Side-chain swaps in a minibinder against a Haladaptatus protein

The target is a halobacterial output domain-containing protein from Haladaptatus. Its binding site combines an exposed strand edge with a neighbouring, partly hydrophobic helical surface.

Target sequence: MSSEKYLKPIQVTENDTADANGVRTSYLYDISSYITQGNTCMGIVAALASRSRQSELDLPPLGRVIDAGALDRLIEQQIVGDQQNPVSVTFPYEIYLITVSGNGTALIRT

Starting 65-residue minibinder: SRLRLPVPVPGGEFVEVELDLDSEKAEEDLEFALKILGMTPEDLKKYLEKNGEKFKFAVEEEEEQ

Folding the sequences together gives this model.
Amino acid sequence: MSSEKYLKPIQVTENDTADANGVRTSYLYDISSYITQGNTCMGIVAALASRSRQSELDLPPLGRVIDAGALDRLIEQQIVGDQQNPVSVTFPYEIYLITVSGNGTALIRT
Amino acid sequence: SRLRLPVPVPGGEFVEVELDLDSEKAEEDLEFALKILGMTPEDLKKYLEKNGEKFKFAVEEEEEQ
Repeated sequence: MSSEKYLKPIQVTENDTADANGVRTSYLYDISSYITQGNTCMGIVAALASRSRQSELDLPPLGRVIDAGALDRLIEQQIVGDQQNPVSVTFPYEIYLITVSGNGTALIRT
Repeated sequence: SRLRLPVPVPGGEFVEVELDLDSEKAEEDLEFALKILGMTPEDLKKYLEKNGEKFKFAVEEEEEQ
């Protein structure tokens, strides 16, 4: 039975000091498999659980800070080849600032 | 051309949506973006009128609603 349920980030950036927005770190996750299934918010939750090393069950619901259904629909329309100008949504969640992109990624900044 | 809609929420933070207006799905994307932002088409029209010169965008011509 594997205990490895967390996503691996595809990029991690860490700085000594916070920037103007208080951001010191950013973790980028590939959630494209969730997006193609119409489950963008589930992908964001999986990324958050991975970033925080928490169970998904312990995370406050995303629907309390953003319209999850509309977010799923906006992002679900992937990805017809050209990803130079993907749609993106940025929103705060707990201590994080989250950017989800139609190119299949979730960026989690602290 | 891109449309960037940073909308303030309680606590001094923002929800922001970026859209590609040149996309053939731009109209549909905007519909969902407005739901995410909690805006009506009228809210968007008013927002763009206050900031219209930055976006060079006519609300009536873009949306039916």

All structures and binding outcomes here are computed, not measured.

The binder's second strand pairs with the target's strand edge through backbone hydrogen bonds from E16 to target T90 and from E18 to target S88. Binder E13, V15, V17 and L19 rest against target P92, F91, V89 and V87, respectively. The binder's first helix sets D29, F32 and I36 around target L74. Each trial applies several swaps to the baseline, meaning the best design so far.

In trial 1, R2F/E18D/E28R, predicted binding goes down. R2, on the binder's first strand, hydrogen bonds to the backbone of target N85 and P86, which a phenylalanine side chain cannot do. D18 keeps the strand pairing and adds a hydrogen bond to target S88, while R28 in the helix finds no lasting partner. The lost arginine bonds may outweigh the gain.

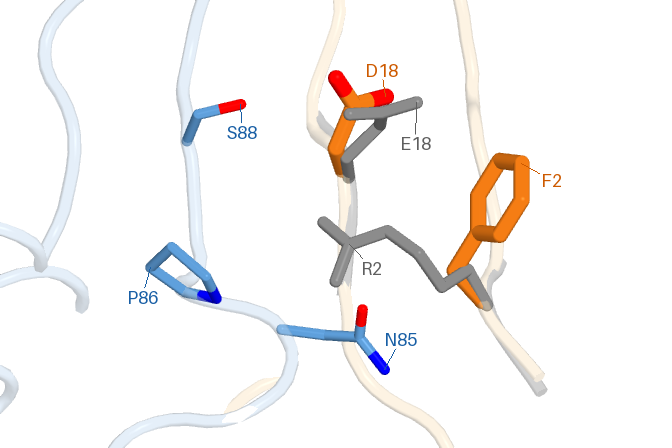
Binder swaps E18D/R2F near target N85, P86 and S88, with old side chains gray, new ones orange and target residues blue. Each close-up shows one of several predicted models, with close polar atoms joined by dashes; some don't hold up in repeat predictions, and the text doesn't count them.

In trial 2, introducing R2Y/L19Y/D20R greatly decreases predicted affinity. The swaps replace binder residues that meet target N85, P86 and V87, all at one end of the paired strands. The variant cannot be placed reliably on the target, so its new contacts are unknown.

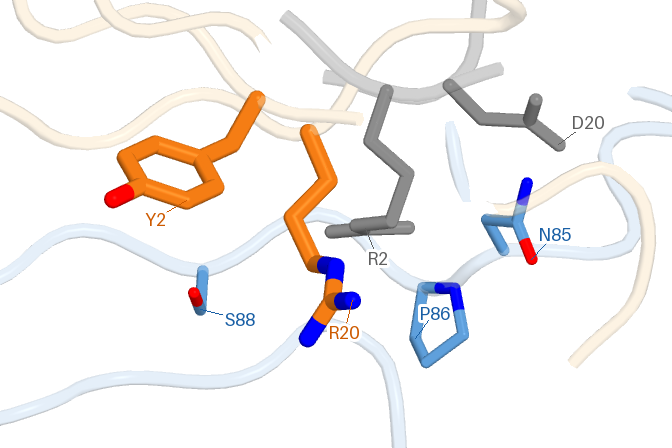
Binder swaps R2Y/D20R near target N85, P86 and S88.

In trial 3, D20A/D29S/F32L/I36V leaves a binder predicted to be much weaker. The shorter V36 still reaches target I66, A70 and L71 but loses L74 and V89, and A20 lets go of target N85. S29 trades packing against target L74 for a hydrogen bond to Q78, while L32 keeps the phenylalanine's partners and adds target Q77. Thinner hydrophobic cover around target L74 is a plausible cause.

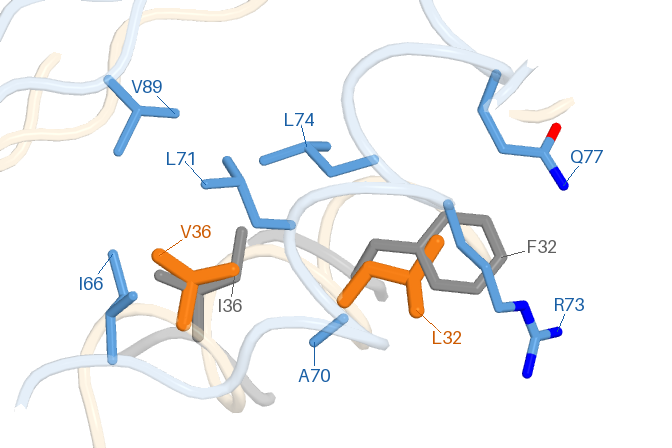
Binder swaps I36V/F32L near target I66, A70, L71, R73, L74 and V89.

Following E16R/E18L/D29N/F32Y in trial 4, the target is expected to be bound far worse than by the baseline. The strand pairing survives, N29 gains a hydrogen bond to target Q78, and Y32 adds contact with target Q77. Binder R2 loses its bond to the target N85 backbone, but the contacts do not readily explain so large a drop.

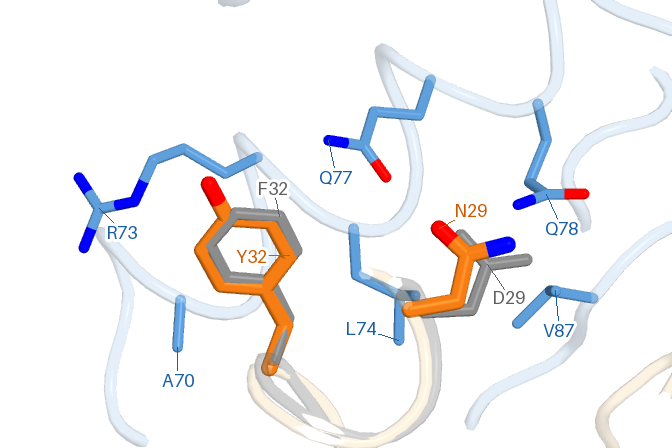
Binder swaps F32Y/D29N near target R73, L74, Q77 and Q78.

Predicted affinity after trial 5, E18A/E28S/F32E/L34I, stands far below that of the baseline. A18 keeps the backbone pairing, S28 hydrogen bonds to target Q77, and binder position 34 stays out of contact. E32 forms a salt bridge with target R73, but binder K35 now lies close to that like-charged arginine. The bridge probably fails to repay this repulsion and the loss of an aromatic ring beside target L74.

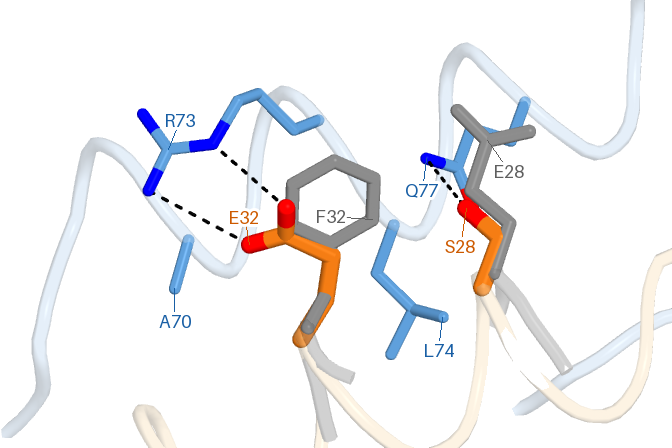
Binder swaps F32E/E28S near target A70, R73, L74 and Q77.

With F14M/E16Y/K25V/F32W in trial 6, modelled binding goes down sharply. Valine removes the amine of binder loop residue K25, which hydrogen bonds to the target Q77 backbone, and tryptophan enlarges the ring lying against target R73 and L74. The other swaps alter the strand alongside target T90. No dependable complex emerges to show which change matters.

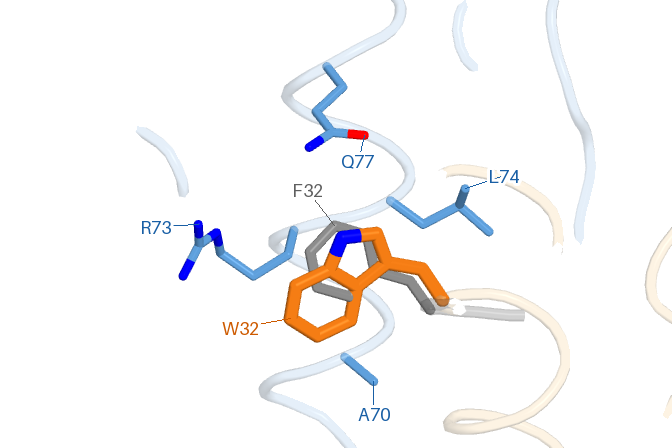
Binder swap F32W near target A70, R73, L74 and Q77.

Introducing R2A/V17L/E28N/F32Q in trial 7 greatly lowers computed affinity, and the binder's position becomes uncertain. The variant lacks both the arginine that holds the target's N85–P86 loop and the ring that covers target L74. Either loss could contribute, as could the larger side chain facing target V89.

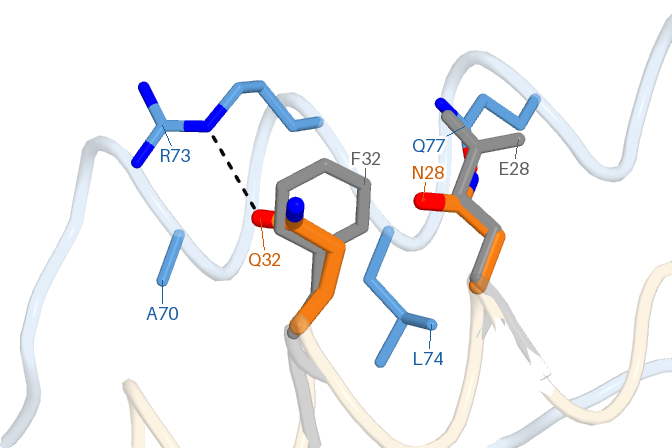
Binder swaps F32Q/E28N near target A70, R73, L74 and Q77.

In trial 8, V17E/E28D/D29Y yields a far weaker predicted binder, with no trustworthy bound arrangement. In the baseline, V17 lies against target V89 and D29 against target L74, while E28 only grazes target Q77. Keeping that geometry would put a charged glutamate against a hydrophobic side chain, which is likely to be costly.

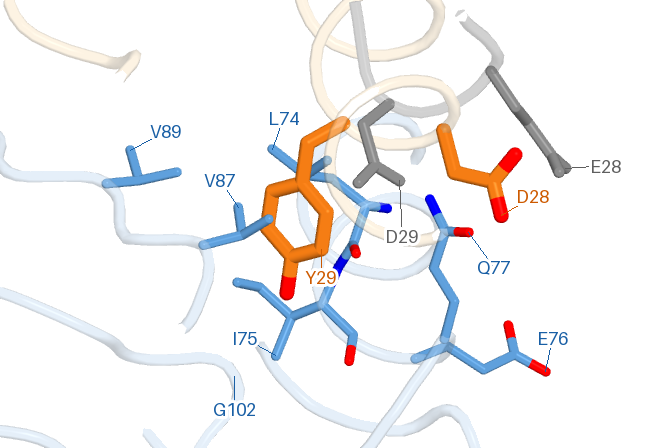
Binder swaps D29Y/E28D, overlaid on the baseline's pose, near target L74, Q77, V87 and V89.

Following E16D/V17L/A33E in trial 9, the target is predicted to be held much less tightly than by the baseline. The new contacts cannot be resolved. Aspartate generally suits strands poorly and may weaken the pairing with target T90, while A33E puts a larger, charged group where the binder's helix just brushes target L74.

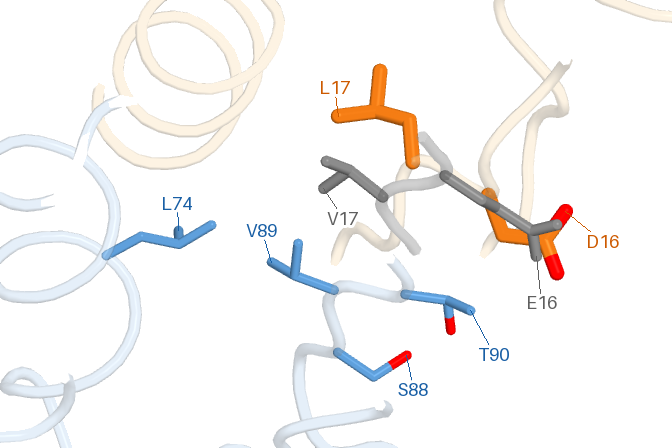
Binder swaps E16D/V17L, overlaid on the baseline's pose, near target L74, S88, V89 and T90.

Computed affinity after trial 10, V17I/K25D/F32Y, stands far below the baseline's. I17 still meets target V89, and Y32 adds target A70 to its contacts with R73 and L74. However, D25 loses the hydrogen bond to the target Q77 backbone, and binder E13 comes away from target P92. These losses may contribute, though no single swap can be blamed.

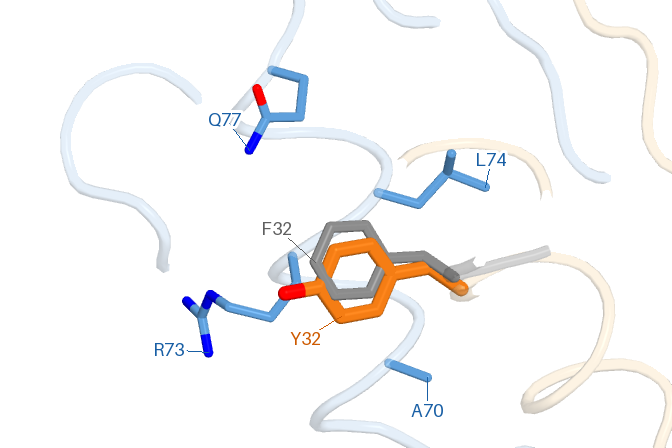
Binder swap F32Y near target A70, R73, L74 and Q77.

With L19H/K25I/E28K in trial 11, predicted binding falls steeply. A polar histidine replaces the leucine against target V87, and isoleucine cannot reproduce the lysine's hydrogen bond to target Q77. Binder position 28 also reverses its charge nearby. The modelled complex is too uncertain to separate these effects.

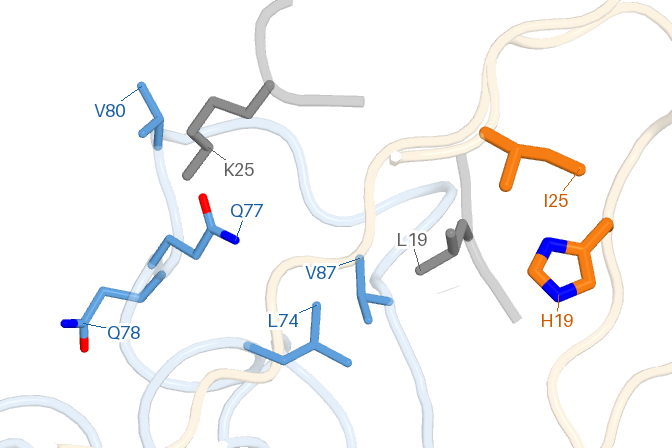
Binder swaps L19H/K25I, overlaid on the baseline's pose, near target L74, Q77, Q78 and V87.

Introducing F14A/V17I/E18P in trial 12 greatly reduces expected affinity and leaves no reliable placement. Proline lacks a backbone amide hydrogen and distorts strands, so it probably disrupts the pairing with target S88. The other swaps remove a ring that lightly touches target T90 to P92 and enlarge the residue facing target V89.

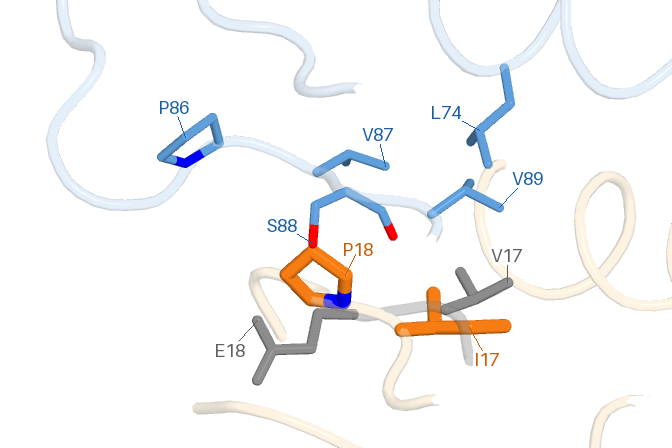
Binder swaps E18P/V17I, overlaid on the baseline's pose, near target V87, S88 and V89.

In trial 13, E13L/E28S/D29Q makes the design a stronger predicted binder. L13 offers target P92 a nonpolar partner, S28 turns a glancing contact with target Q77 into a hydrogen bond, and Q29 lies against target L74 without a charge. Elsewhere, binder D20 gains a hydrogen bond to target N85, while L19 loosens from target V87. Removing acidic groups from beside nonpolar surfaces may explain the gain. All three swaps are carried into the new baseline.

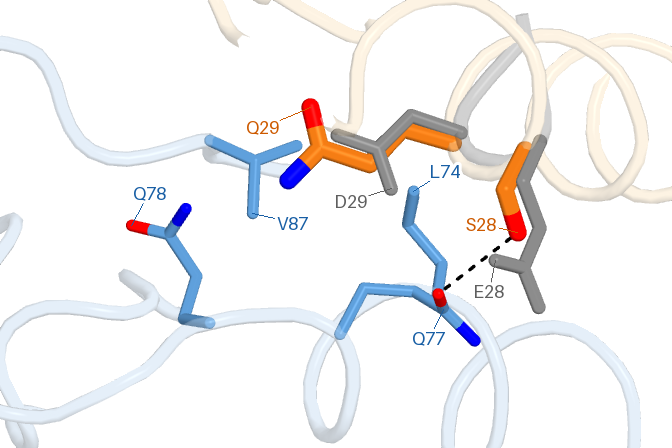
Binder swaps D29Q/E28S near target L74, Q77, Q78 and V87.

Following R2L/E16G/E18I/Q29K in trial 14, the target is expected to be bound worse than by this new baseline. K29 forms a salt bridge with target D82, and binder E24 gains contact with target I79. L2, however, only rests against target N85 and loses the arginine's bond to the target P86 backbone. The strand pairing persists, although the flexible G16 may make it less stable.

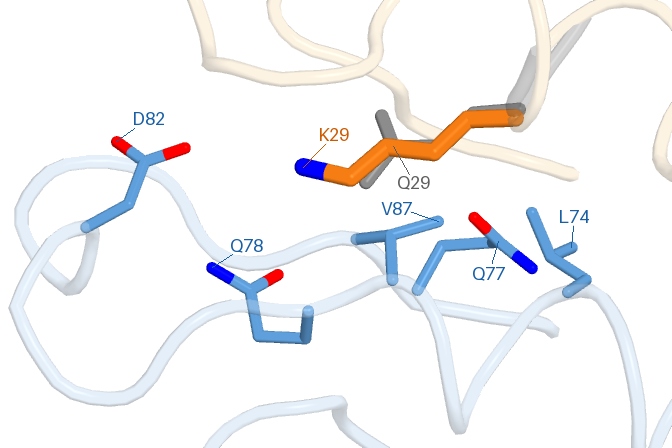
Binder swap Q29K near target L74, Q77, Q78, D82 and V87.

Modelled affinity after trial 15, R2Q/V9L/E16Y/F32H, lies far below the baseline's. The swaps replace the arginine bonded to target P86, enlarge strand residues near target P92 and T90, and offer target L74 a smaller, more polar ring. Without a credible bound structure, the cause remains open.

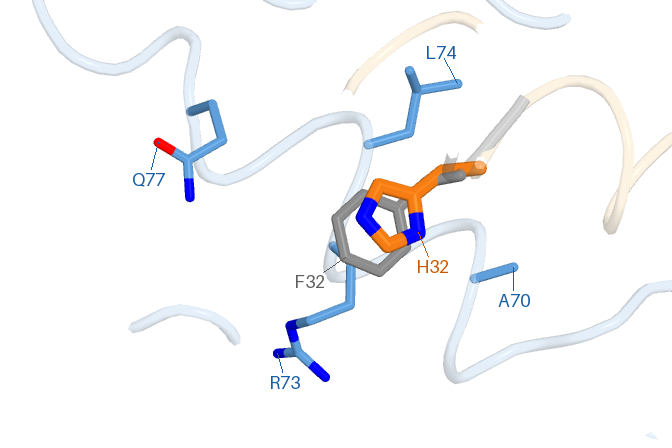
Binder swap F32H near target A70, R73, L74 and Q77.

With L19V/Q29M/F32E in trial 16, computed binding drops sharply. M29 spreads across target L74, Q77 and Q78, V19 remains only loosely against target V87, and binder D20 loses its hydrogen bond to target N85. As in trial 5, E32 pairs with target R73 while binder K35 sits near the same positive charge. This again suggests that a salt bridge is a poor substitute for the phenyl ring.

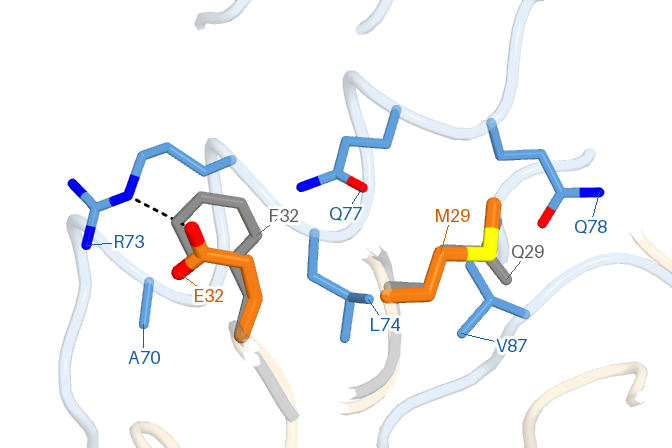
Binder swaps F32E/Q29M near target R73, L74, Q77, Q78 and V87.

Introducing L5I/V15I/E18A/Q29M in trial 17 increases predicted affinity. Where Q29 meets only target L74, the flexible, nonpolar M29 also reaches Q77, Q78 and V87. I15 keeps the contact with target F91, A18 keeps the backbone bond to target S88, and I5 lies away from the interface. Binder R2 gains a hydrogen bond to target S88 as D20 loses its bond to target N85. Broader packing may drive the gain, although trial 16 shows that M29 does not guarantee one. All four swaps join the baseline.

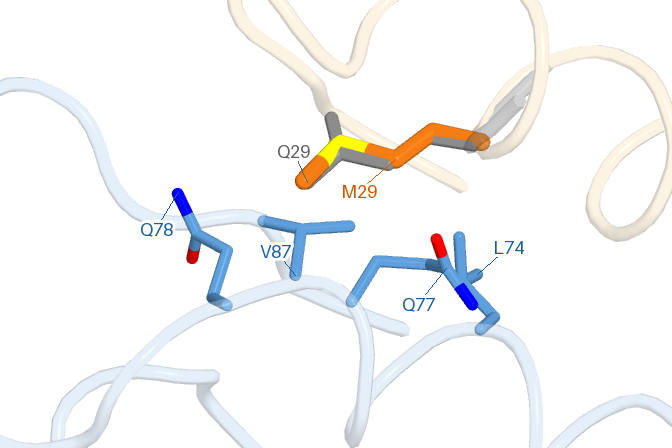
Binder swap Q29M near target L74, Q77, Q78 and V87.

In trial 18, F14L/A18L/F32Y/I36T leaves a much weaker predicted binder whose position on the target is unresolved. Alongside the two strand swaps, it adds a hydroxyl to the ring beside target R73, L74 and Q77. It also substitutes a small polar residue for the isoleucine nestled among target I66, A70, L71, L74 and V89, probably a poor match for that hydrophobic patch.

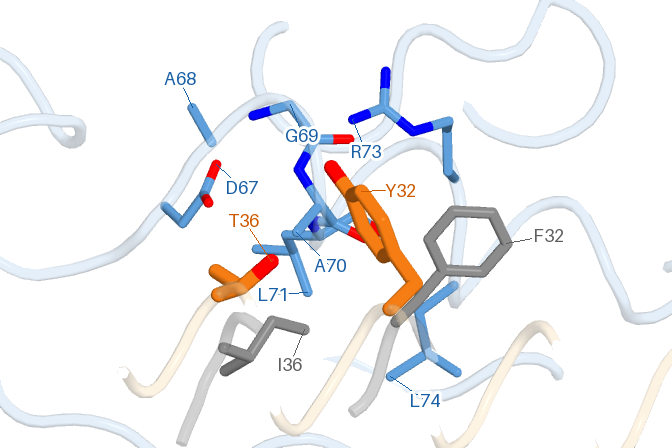
Binder swaps I36T/F32Y, overlaid on the baseline's pose, near target A70, L71, R73 and L74.

The best design overall comes from trial 17 and differs from the start by L5I/E13L/V15I/E18A/E28S/D29M. It is predicted to bind far better than the starting design, and its interface is modelled with confidence.

Final sequence: SRLRIPVPVPGGLFIEVALDLDSEKAESMLEFALKILGMTPEDLKKYLEKNGEKFKFAVEEEEEQ

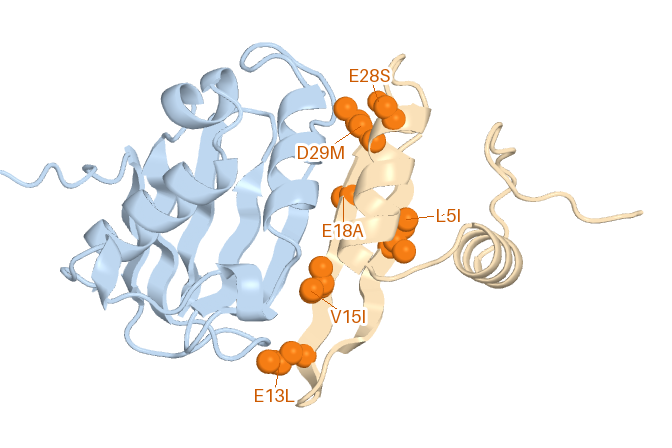
The final complex, with the target pale blue, the binder pale orange and side chains that differ from the start as orange spheres.

The predictions favor a binder that pairs with the target's strand edge and covers the adjacent hydrophobic surface. Because the swaps come in groups, each positional preference is an inference. Binder positions 16 and 18 bond to target T90 and S88 through the backbone, and alanine suffices at 18. Nonpolar L13, I15, V17 and L19 match target P92, F91, V89 and V87, while binder R2 supplies hydrogen bonds to the target's N85–P86 loop. On the binder's helix, the favored set is a small hydrogen-bonding residue at 28 for target Q77, with methionine at 29, phenylalanine at 32 and isoleucine at 36 surrounding target L74.

The predictions disfavor proline or glycine in the binder's pairing strand, charged or polar residues at 17 and 19, and smaller side chains at 36. Every variant that replaces binder R2, V17, L19, F32 or I36 fares worse, even when that swap is conservative. New salt bridges to target R73 or D82 do not rescue designs that give up these residues.